# Editing an antibody Fv against acyl carrier protein

The target was acyl carrier protein from Alphaproteobacteria: MASVKEIVLGAIKDINEDLDMEQFANPTDETPLYGDESELDSLSLVMLVGETEARINDEFDKAIVIASEKAMSMRNSPFRSIGALVEFIEGELAEA

The starting Fv, numbered sequentially along its heavy (H:) and light (L:) chains, was: VH: EVQLQQSGPELVKPGASVKISCKASGYTITDYAINWVKQSPEKSLEWIGEMLAVLGLETYNQNFKAKATLTVDQSSSTAYMQLKSLTSEDSAVYYCARNDIRTNRESYGALDVWGTGTTVTVSS VL: DIQMTQSPASLSASVGATVTITCRTSENIKKYLAWYQQRQGKSPQLLVYAASILYDGVPSRFSGSGSGTQYSLKINSLQSEDVARYYCQHAKQRPPTFGGGTQLEIK

Modelled complex:
């Protein structure tokens, strides 16, 4: 059974195969995901979120939603870094 | 019919702020990003930033980070741009324009529908 | 930022002529290139995206081509309604940038 972090990193790796972005070559929790410090474009973010959501729900037999009003309203965006996204997803799974 | 209707012209004094609206109709706003573009009197075009409406996330041209603030109200299908600390150099026509974020990579970044434009004139 | 060098800055041609506008980029933009038409007093309108794909409703006398760092917009059988300013734009990376524009006139 894959961890949330393994799933997120796997989705990033697959998206990055065509983009070849250096920021994702050796990713860490602090690696920027989306925003002015990241070169990830909005199409790629939407694709990543959709793919990650699908993999998470399949792995954990859940129906969480990542692109949610809760995620949008957070003061510190879960989309700012890899670690922030992982923490958000772990929190959503614990509540499901 | 797909439309981006912008608010009317603004005549303001130096140092003021303005907030320009861009109301989307005829399409699902969460399938697109809203971009903002400045057209100078010399007709040059500059990208200001992008609002990813589905997630409420914005990105900015570095040149405009201290000038512009982008927001969106999904319930009214309206995007906003606030410009602050206006000077005569900010006098321009400002456009909103959408790009598809659901289709394939090949169409990414093309601004297929443009708003009606908002003329901002900063007086002395 | 990726520099977009558009040429010519202006051109004048007769109805029925074929004209070509070029856009040279400071680095490979992998066909993430669009062309826009802006008639006097109007908003820009998309003509071509992905370097060569005509946007829906655009007359077939317009065509785009190119790859790498050099791209072109061609207008066959020039019509009087084609009087406008034309811009190229890349979307390879942030910030997207525009060419300086080409003013097309009928002589």
């Amino acid at each position: 059974m894959a961890s949330v972090k393994e799933i997120v990193l796997g989705a990033i790796k697959d998206i990055n195969e065509d983009l070849d972005m250096e920021q994702f070559a050796n990713p860490t929790d602090e690696t920027p995901l989306y925003g002015d410090e990241s070169e990830l474009d909005s199409l790629s973010l939407v694709m990543l979120v959709g793919e990650t959501e699908a993999r998470i729900n399949d792995e954990f037999d859940k129906a969480i939603v990542i692109a949610s009003e809760k995620a949008m309203s957070m003061r510190n965006s879960p989309f700012r870094s890899i670690g922030a996204l992982v923490e958000f997803i772990e929190g959503e799974l614990a509540e499901a | 019919e797909v439309q981006l209707q912008q608010s009317g012209p603004e005549l303001v004094k130096p140092g003021a702020s303005v907030k320009i609206s861009c109301k989307a109709s005829g399409y699902t706003i969460t399938d697109y990003a809203i971009n903002w573009v400045k057209q100078s009197p010399e007709k040059s075009l500059e990208w200001i930033g992008e609002m990813l409406a589905v997630l409420g996330l914005e990105t900015y041209n570095q040149n405009f980070k201290a000038k512009a603030t982008l927001t969106v109200d999904q319930s009214s299908s309206t995007a906003y741009m606030q410009l602050k600390s206006l000077t005569s150099e900010d006098s321009a026509v400002y456009y909103c324009a959408r790009n598809d974020i659901r289709t394939n990579r090949e169409s990414y970044g093309a601004l297929d529908v443009w708003g009606t434009g908002t003329t901002v004139t900063v007086s002395s | 930022d990726i520099q977009m060098t558009q040429s010519p800055a202006s051109l004048s041609a007769s109805v029925g002529a074929t004209v070509t506008i070029t856009c040279r980029t400071s680095e490979n933009i992998k066909k993430y290139l669009a062309w826009y038409q802006q008639r006097q007093g109007k908003s820009p309108q998309l003509l071509v995206y992905a370097a060569s794909i005509l946007y829906d409703g655009v007359p077939s006398r317009f065509s785009g081509s190119g790859s790498g760092t050099q791209y072109s917009l061609k207008i066959n059988s020039l019509q009087s309604e084609d009087v406008a300013r034309y811009y190229c734009q890349h979307a390879k990376q942030r910030p997207p940038t525009f060419g300086g524009g080409t003013q097309l006139e009928i002589k």

Every structure and outcome here was predicted by computer, and nothing was measured in a laboratory.

## The heavy-chain loops from target Tyr34 to Met47

Owing to H:L57Y and H:R105K, the first design's predicted complex weakened greatly. In CDR-H2, H:Leu57 had rested on Tyr34 and Phe79 (target residues carry no prefix). In CDR-H3, H:Arg105 had salt-bridged Asp41, touched Leu43 and hydrogen-bonded Ser44. The variant could not be placed reliably, so its contacts offered no explanation. The starting Fv remained the template, the best design so far and the basis for further edits.

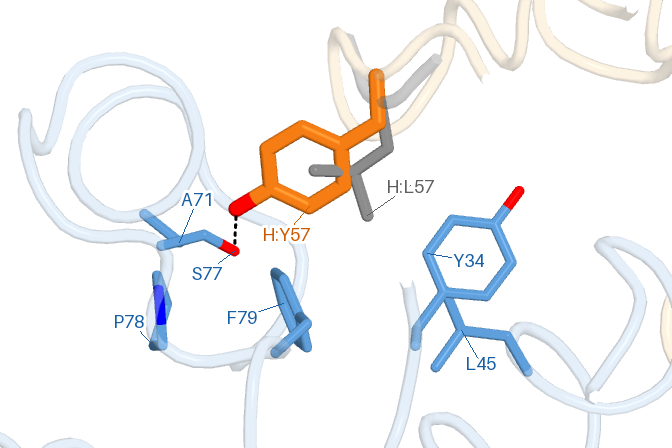
H:L57Y near target Tyr34 and Phe79, with the old side chain gray, the new one orange and target residues blue. Only one of the repeated predictions is pictured each time, with dashes for its possible hydrogen bonds; the text follows the consensus of the predictions, so the two can differ.

After H:L52I and H:Y108R, the modelled interface was plausibly more stable, and this design became the template. H:Ile52 kept leucine's contact with Ser42 but exchanged Val46 for Tyr34. H:Tyr108 had touched Asp41 and Leu43 and hydrogen-bonded Ser42, whereas arginine salt-bridged Asp41. Charge pairing may have outweighed hydrogen bonds lost elsewhere to Tyr34 and Asp36, though neither edit was tested alone.

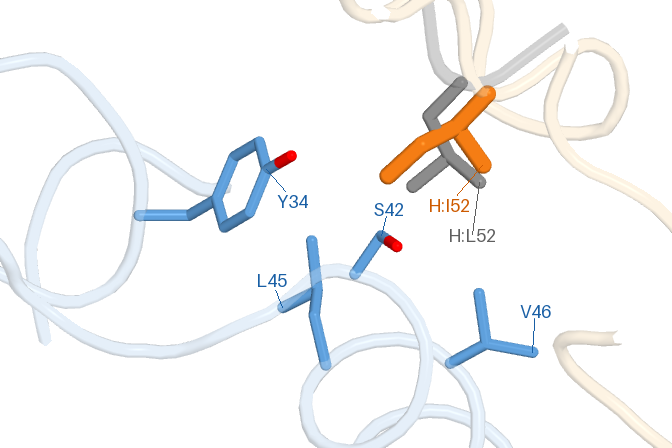
H:L52I among target Tyr34, Ser42 and Val46.

The verdict predicted for H:G56M with H:R105Y was strongly detrimental. H:Met56 lay against Met72, which glycine had only grazed. H:Arg105 touched just Met47 in this template, while tyrosine also reached Leu19, Leu43 and Ser44. These richer contacts did not explain the loss.

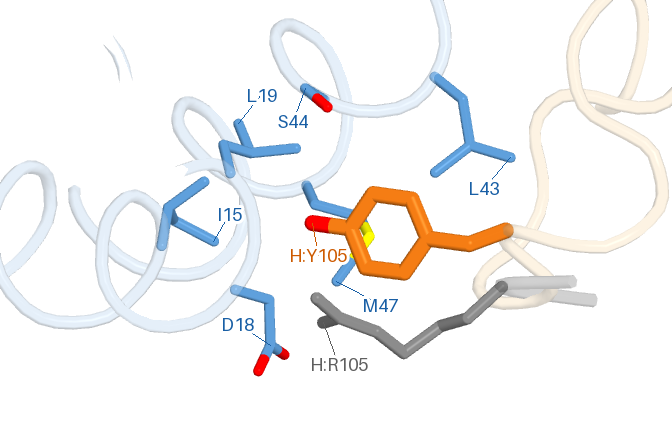
H:R105Y beside target Leu19, Leu43, Ser44 and Met47.

## Target Leu43 and the neighbouring acidic loop

With H:I101H and L:R94N, the computed complex weakened. Histidine kept isoleucine's contacts with Leu43 and Val46 but lost Ser42. In CDR-L3, L:Arg94 had hydrogen-bonded the backbone of Gly35, Ser38 and Leu40; the shorter asparagine engaged Glu39, Leu40 and Asp41. Either reduced reach along this loop or a polar ring against hydrophobic helix residues could have been responsible.

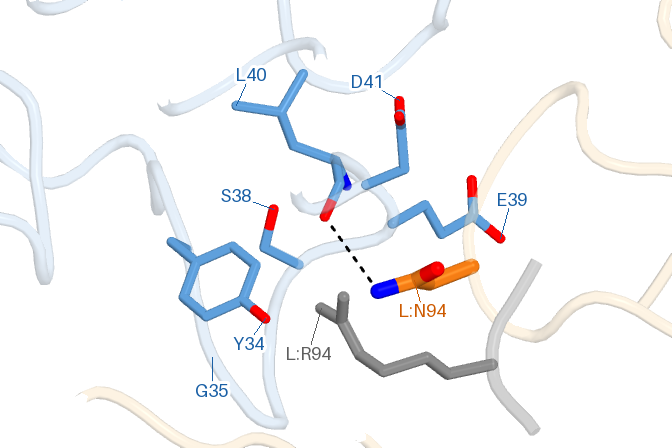
L:R94N at the target loop containing Gly35, Ser38, Glu39 and Leu40.

The predicted interface after H:N104Y and H:R105L was far less stable. Position H:104 only brushed Leu43 with either side chain, while H:Leu105 gave up Met47 and merely skimmed Asp18 and Leu43. Leucine may have lacked the reach or polar tip that made arginine useful.

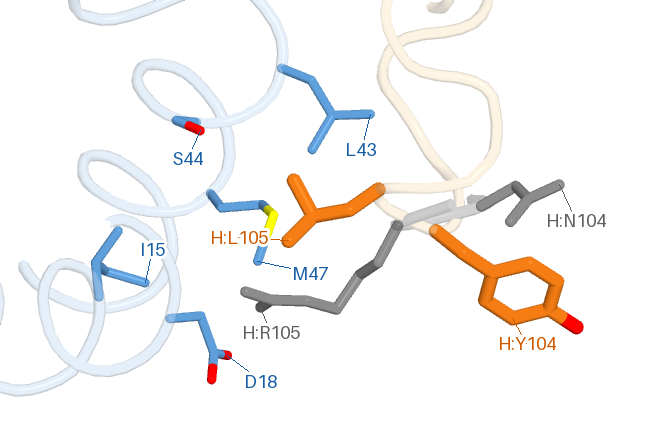
H:R105L and H:N104Y near target Asp18, Leu43 and Met47.

## CDR-H2 and the target's hydrophobic patch

For H:V54M with H:T59W, the computed verdict was detrimental. H:Met54 settled against Val46, which valine had scarcely reached. H:Trp59 kept threonine's Tyr34 contact and spread onto Leu40, Asp41 and Ser42, but H:Ile52 lost Tyr34. The bulky indole may have disturbed its neighbours' packing.

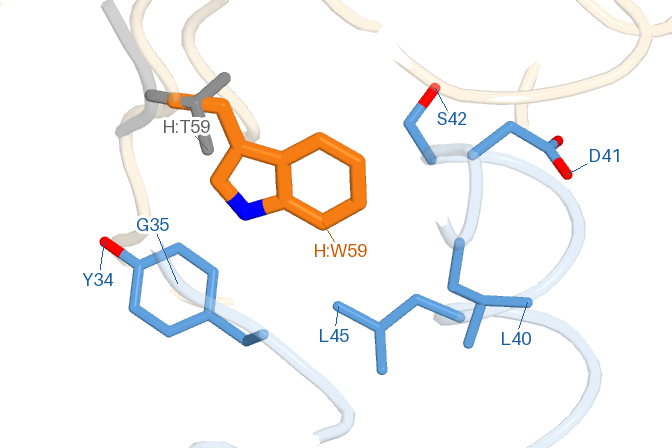
H:T59W beside target Tyr34, Leu40, Asp41 and Ser42.

Owing to H:E50A and H:L55R, the modelled complex weakened sharply. H:Glu50 had hydrogen-bonded Ser42, and H:Leu55 had nestled among Leu45, Ala67 and Phe79. No dependable arrangement emerged for the variant, but removing a hydrogen-bond acceptor and bringing charge to a greasy patch were both plausible costs.

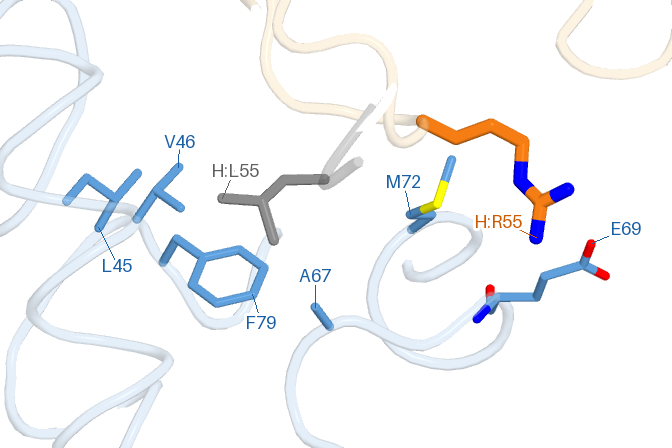
H:L55R, overlaid on the template's pose, near target Leu45, Ala67 and Phe79.

## CDR-H3 and CDR-L3

After H:D100E and H:S107T, the computed interface was plausibly less stable. Each edit added a carbon, and both positions stayed at the fringe of Leu43. H:Arg105 lost Met47, however, suggesting an indirect effect on the shape of CDR-H3.

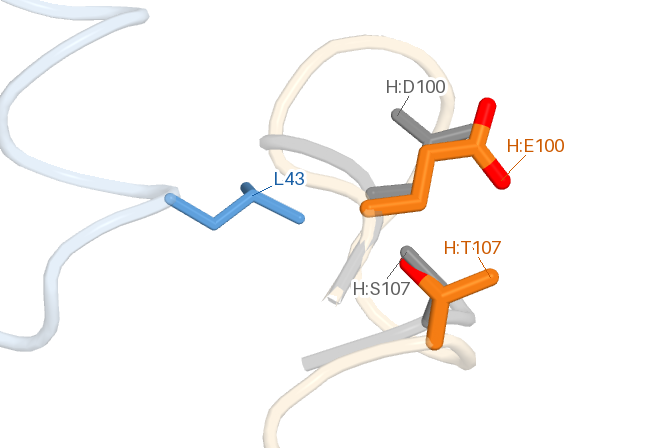
H:D100E and H:S107T near target Leu43.

The L:R94Y design was predicted to be beneficial and became the template. In place of arginine's bonds to the Gly35, Ser38 and Leu40 backbone, tyrosine lay against Tyr34, Gly35 and Asp36, made main-chain hydrogen bonds with Glu37 and Ser38, and bonded to the backbone of Ser42. A ring tipped with a hydroxyl offers both packing and hydrogen bonding, which probably suited this loop. H:Glu50 also regained its bond to Tyr34, although H:Leu55 lost Ala67 and Phe79, and H:Lys65 lost its Asp36 salt bridge.

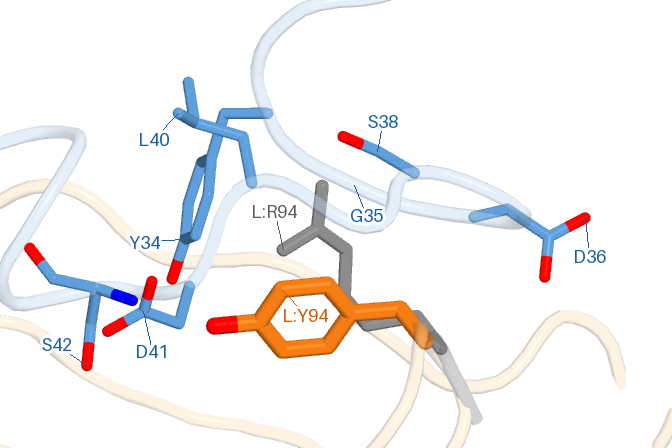
L:R94Y near target Tyr34, Gly35, Asp36 and Ser42, with the binders superimposed.

With H:R105W and L:K92H, the predicted complex weakened greatly. In this template H:Arg105 had touched Leu19, Leu43 and Met47 and hydrogen-bonded Ser44; tryptophan met Ile15, Ser44 and Met47 without that bond. H:Arg105's charge was not the only one removed: L:Lys92 had salt-bridged Glu39, while histidine only grazed Leu19 and Asp41. The Fv adopted a different pose, perhaps because those charges had oriented it on the acidic target.

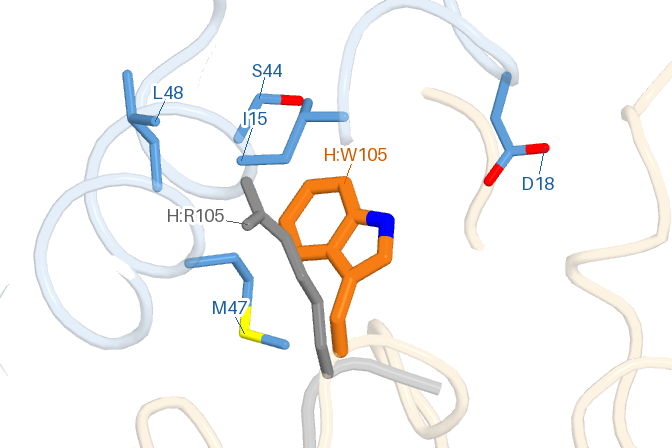
H:R105W near target Ile15, Ser44 and Met47, with the binders superimposed.

## Around target Met72 and the Ser42 helix

The modelled interface after H:G56N and H:L57I was far less stable. Where glycine had skimmed Met72, H:Asn56 hydrogen-bonded Glu69, and H:Ile57 kept Tyr34 and Met72 but lost Phe79. The pose shifted, and H:Glu50 lost its bonds to Tyr34 and Ser42, which apparently mattered more than reaching Glu69.

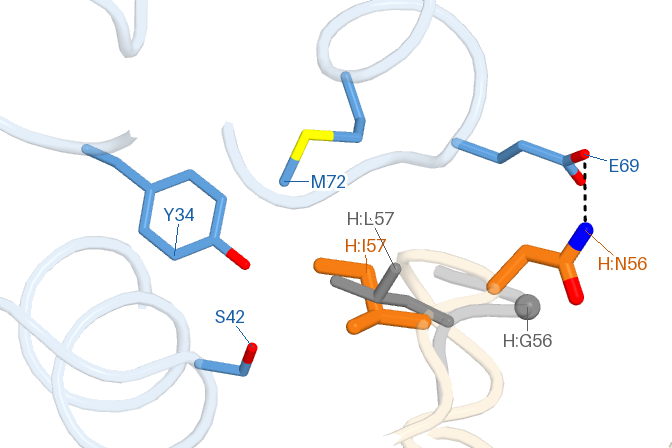
H:L57I and H:G56N near target Tyr34, Glu69 and Met72, with the binders superimposed.

For H:I101G alone, the predicted verdict was strongly detrimental. Isoleucine had pressed against Ser42 and Leu43, whereas glycine hardly reached Leu43. H:Arg105 also lost Leu43 and Ser44, and L:Lys30 lost its bond to the Leu19 backbone. The branched side chain probably both covered the helix and steadied CDR-H3.

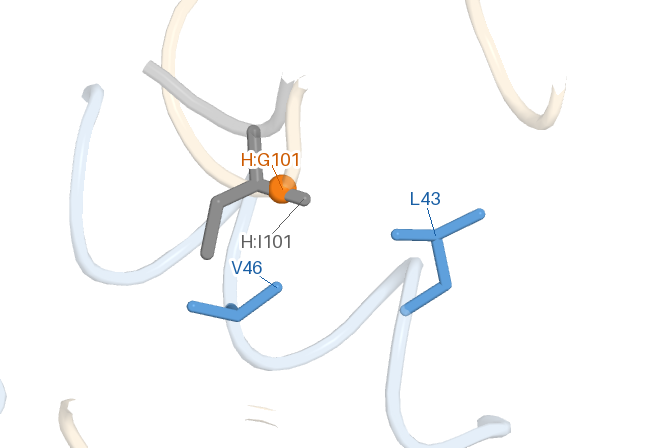
H:I101G near target Leu43 and Val46, with the binders superimposed.

Owing to H:D100R and H:I101V, the computed complex weakened sharply. Aspartate had brushed Leu43, but H:Arg100 found no lasting partner, and H:Val101 touched Val46 instead of Ser42 and Leu43. The charge reversal may have rearranged the loop, though this design could not separate the edits.

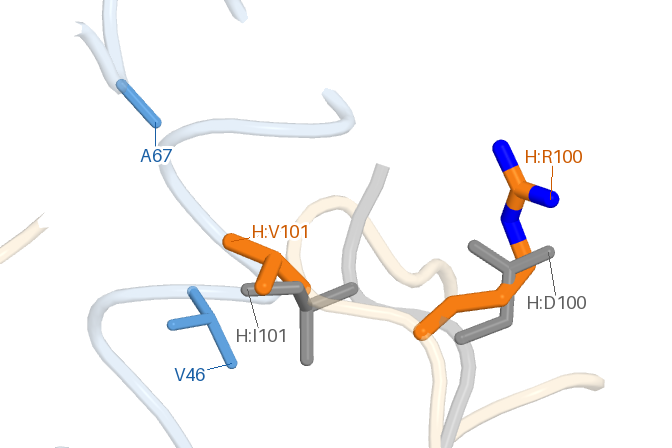
H:I101V and H:D100R near target Val46 and Ala67, with the binders superimposed.

After H:E50H, the predicted interface was much less stable. Histidine preserved glutamate's hydrogen bond to Ser42 but not the one to Tyr34. The pose shifted, with H:Ile52 and H:Thr59 leaving Tyr34 and H:Leu57 leaving Phe79. The forked carboxylate seemed to hold CDR-H2 in register by bridging Tyr34 and Ser42.

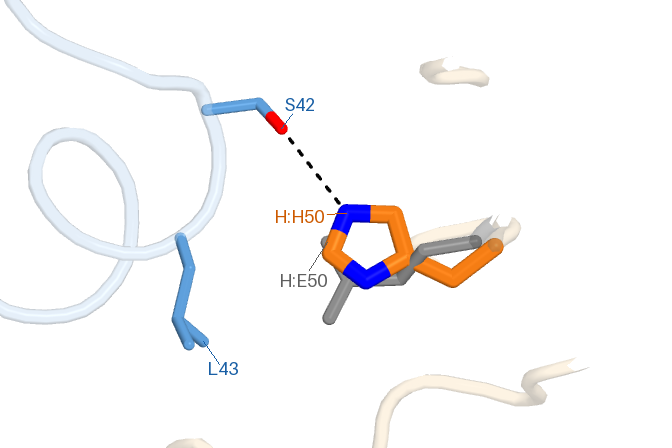
H:E50H near target Ser42 and Leu43, with the binders superimposed.

## Target Asp41, Phe79 and Glu39

The H:R108V design was computed to be strongly detrimental. Arginine had salt-bridged Asp41 and hydrogen-bonded the Glu39 backbone; valine simply leaned on Asp41 and Leu43. Covering a carboxylate without pairing its charge was probably costly, and a restored salt bridge from H:Lys65 to Asp36 did not compensate.

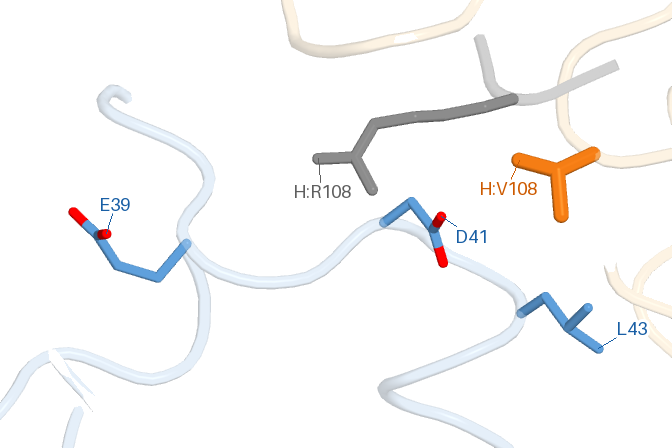
H:R108V beside target Glu39, Asp41 and Leu43.

With H:L57A and H:I101V, the predicted complex strengthened, and both edits entered the template. Alanine released Met72 but kept Tyr34 and Phe79, while valine kept Ser42 and Leu43 and added Val46. H:Leu55 gained Val49 and Phe79, and H:Asn99 hydrogen-bonded Ser42, so the smaller side chains may have let the loops sit closer. Valine's earlier poor showing thus seemed to reflect its company, either H:Arg100 or the larger H:Leu57.

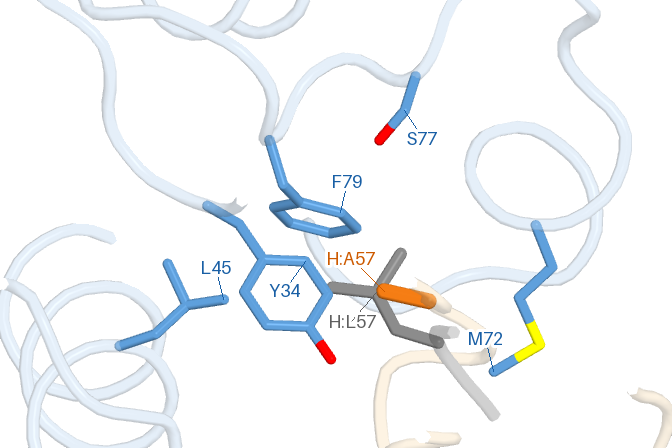
H:L57A among target Tyr34, Met72 and Phe79.

The modelled interface after H:A57S and L:K92Y was far less stable. The pose changed, with H:Ser57 hydrogen-bonding Ser42 instead of resting on Tyr34 and Phe79. L:Tyr92 bonded to the Asp18 backbone in place of lysine's Glu39 salt bridge. Either lost packing or lost charge could have been responsible, although both designs that replaced L:Lys92 changed pose.

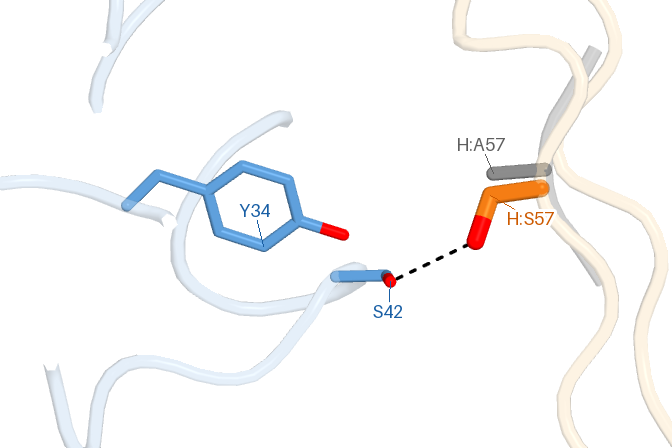
H:A57S near target Tyr34 and Ser42, with the binders superimposed.

## The whole interface

The best design carried H:L52I, H:L57A, H:I101V, H:Y108R and L:R94Y. Its interface was confidently modelled and predicted to be far better than the starting one.

Its sequence was: VH: EVQLQQSGPELVKPGASVKISCKASGYTITDYAINWVKQSPEKSLEWIGEMIAVLGAETYNQNFKAKATLTVDQSSSTAYMQLKSLTSEDSAVYYCARNDVRTNRESRGALDVWGTGTTVTVSS VL: DIQMTQSPASLSASVGATVTITCRTSENIKKYLAWYQQRQGKSPQLLVYAASILYDGVPSRFSGSGSGTQYSLKINSLQSEDVARYYCQHAKQYPPTFGGGTQLEIK

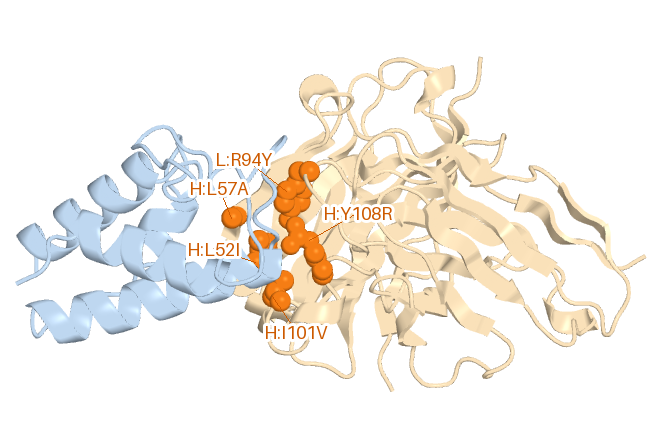
The final complex, with the target pale blue, the binder pale orange and changed side chains as orange spheres.

Along the target's acidic loop, the predictions favored arginine at H:108 against Asp41, tyrosine at L:94 for packing and backbone hydrogen bonds, and a carboxylate at H:50 linking Tyr34 with Ser42. On the adjoining helix, they favored a branched hydrophobic residue at H:101 over Leu43 and Val46. Single edits supported each of these choices.

Paired edits pointed less firmly to lysine at L:92 for Glu39, arginine at H:105 along Leu43 and Met47, leucine at H:55 in the hydrophobic patch, and a small nonpolar residue at H:57 beside Tyr34 and Phe79. The predictions disfavored removing those positive charges, adding bulk or polarity to CDR-H2, and cutting H:101 down to glycine. Extra contacts were a poor guide when they displaced these anchors.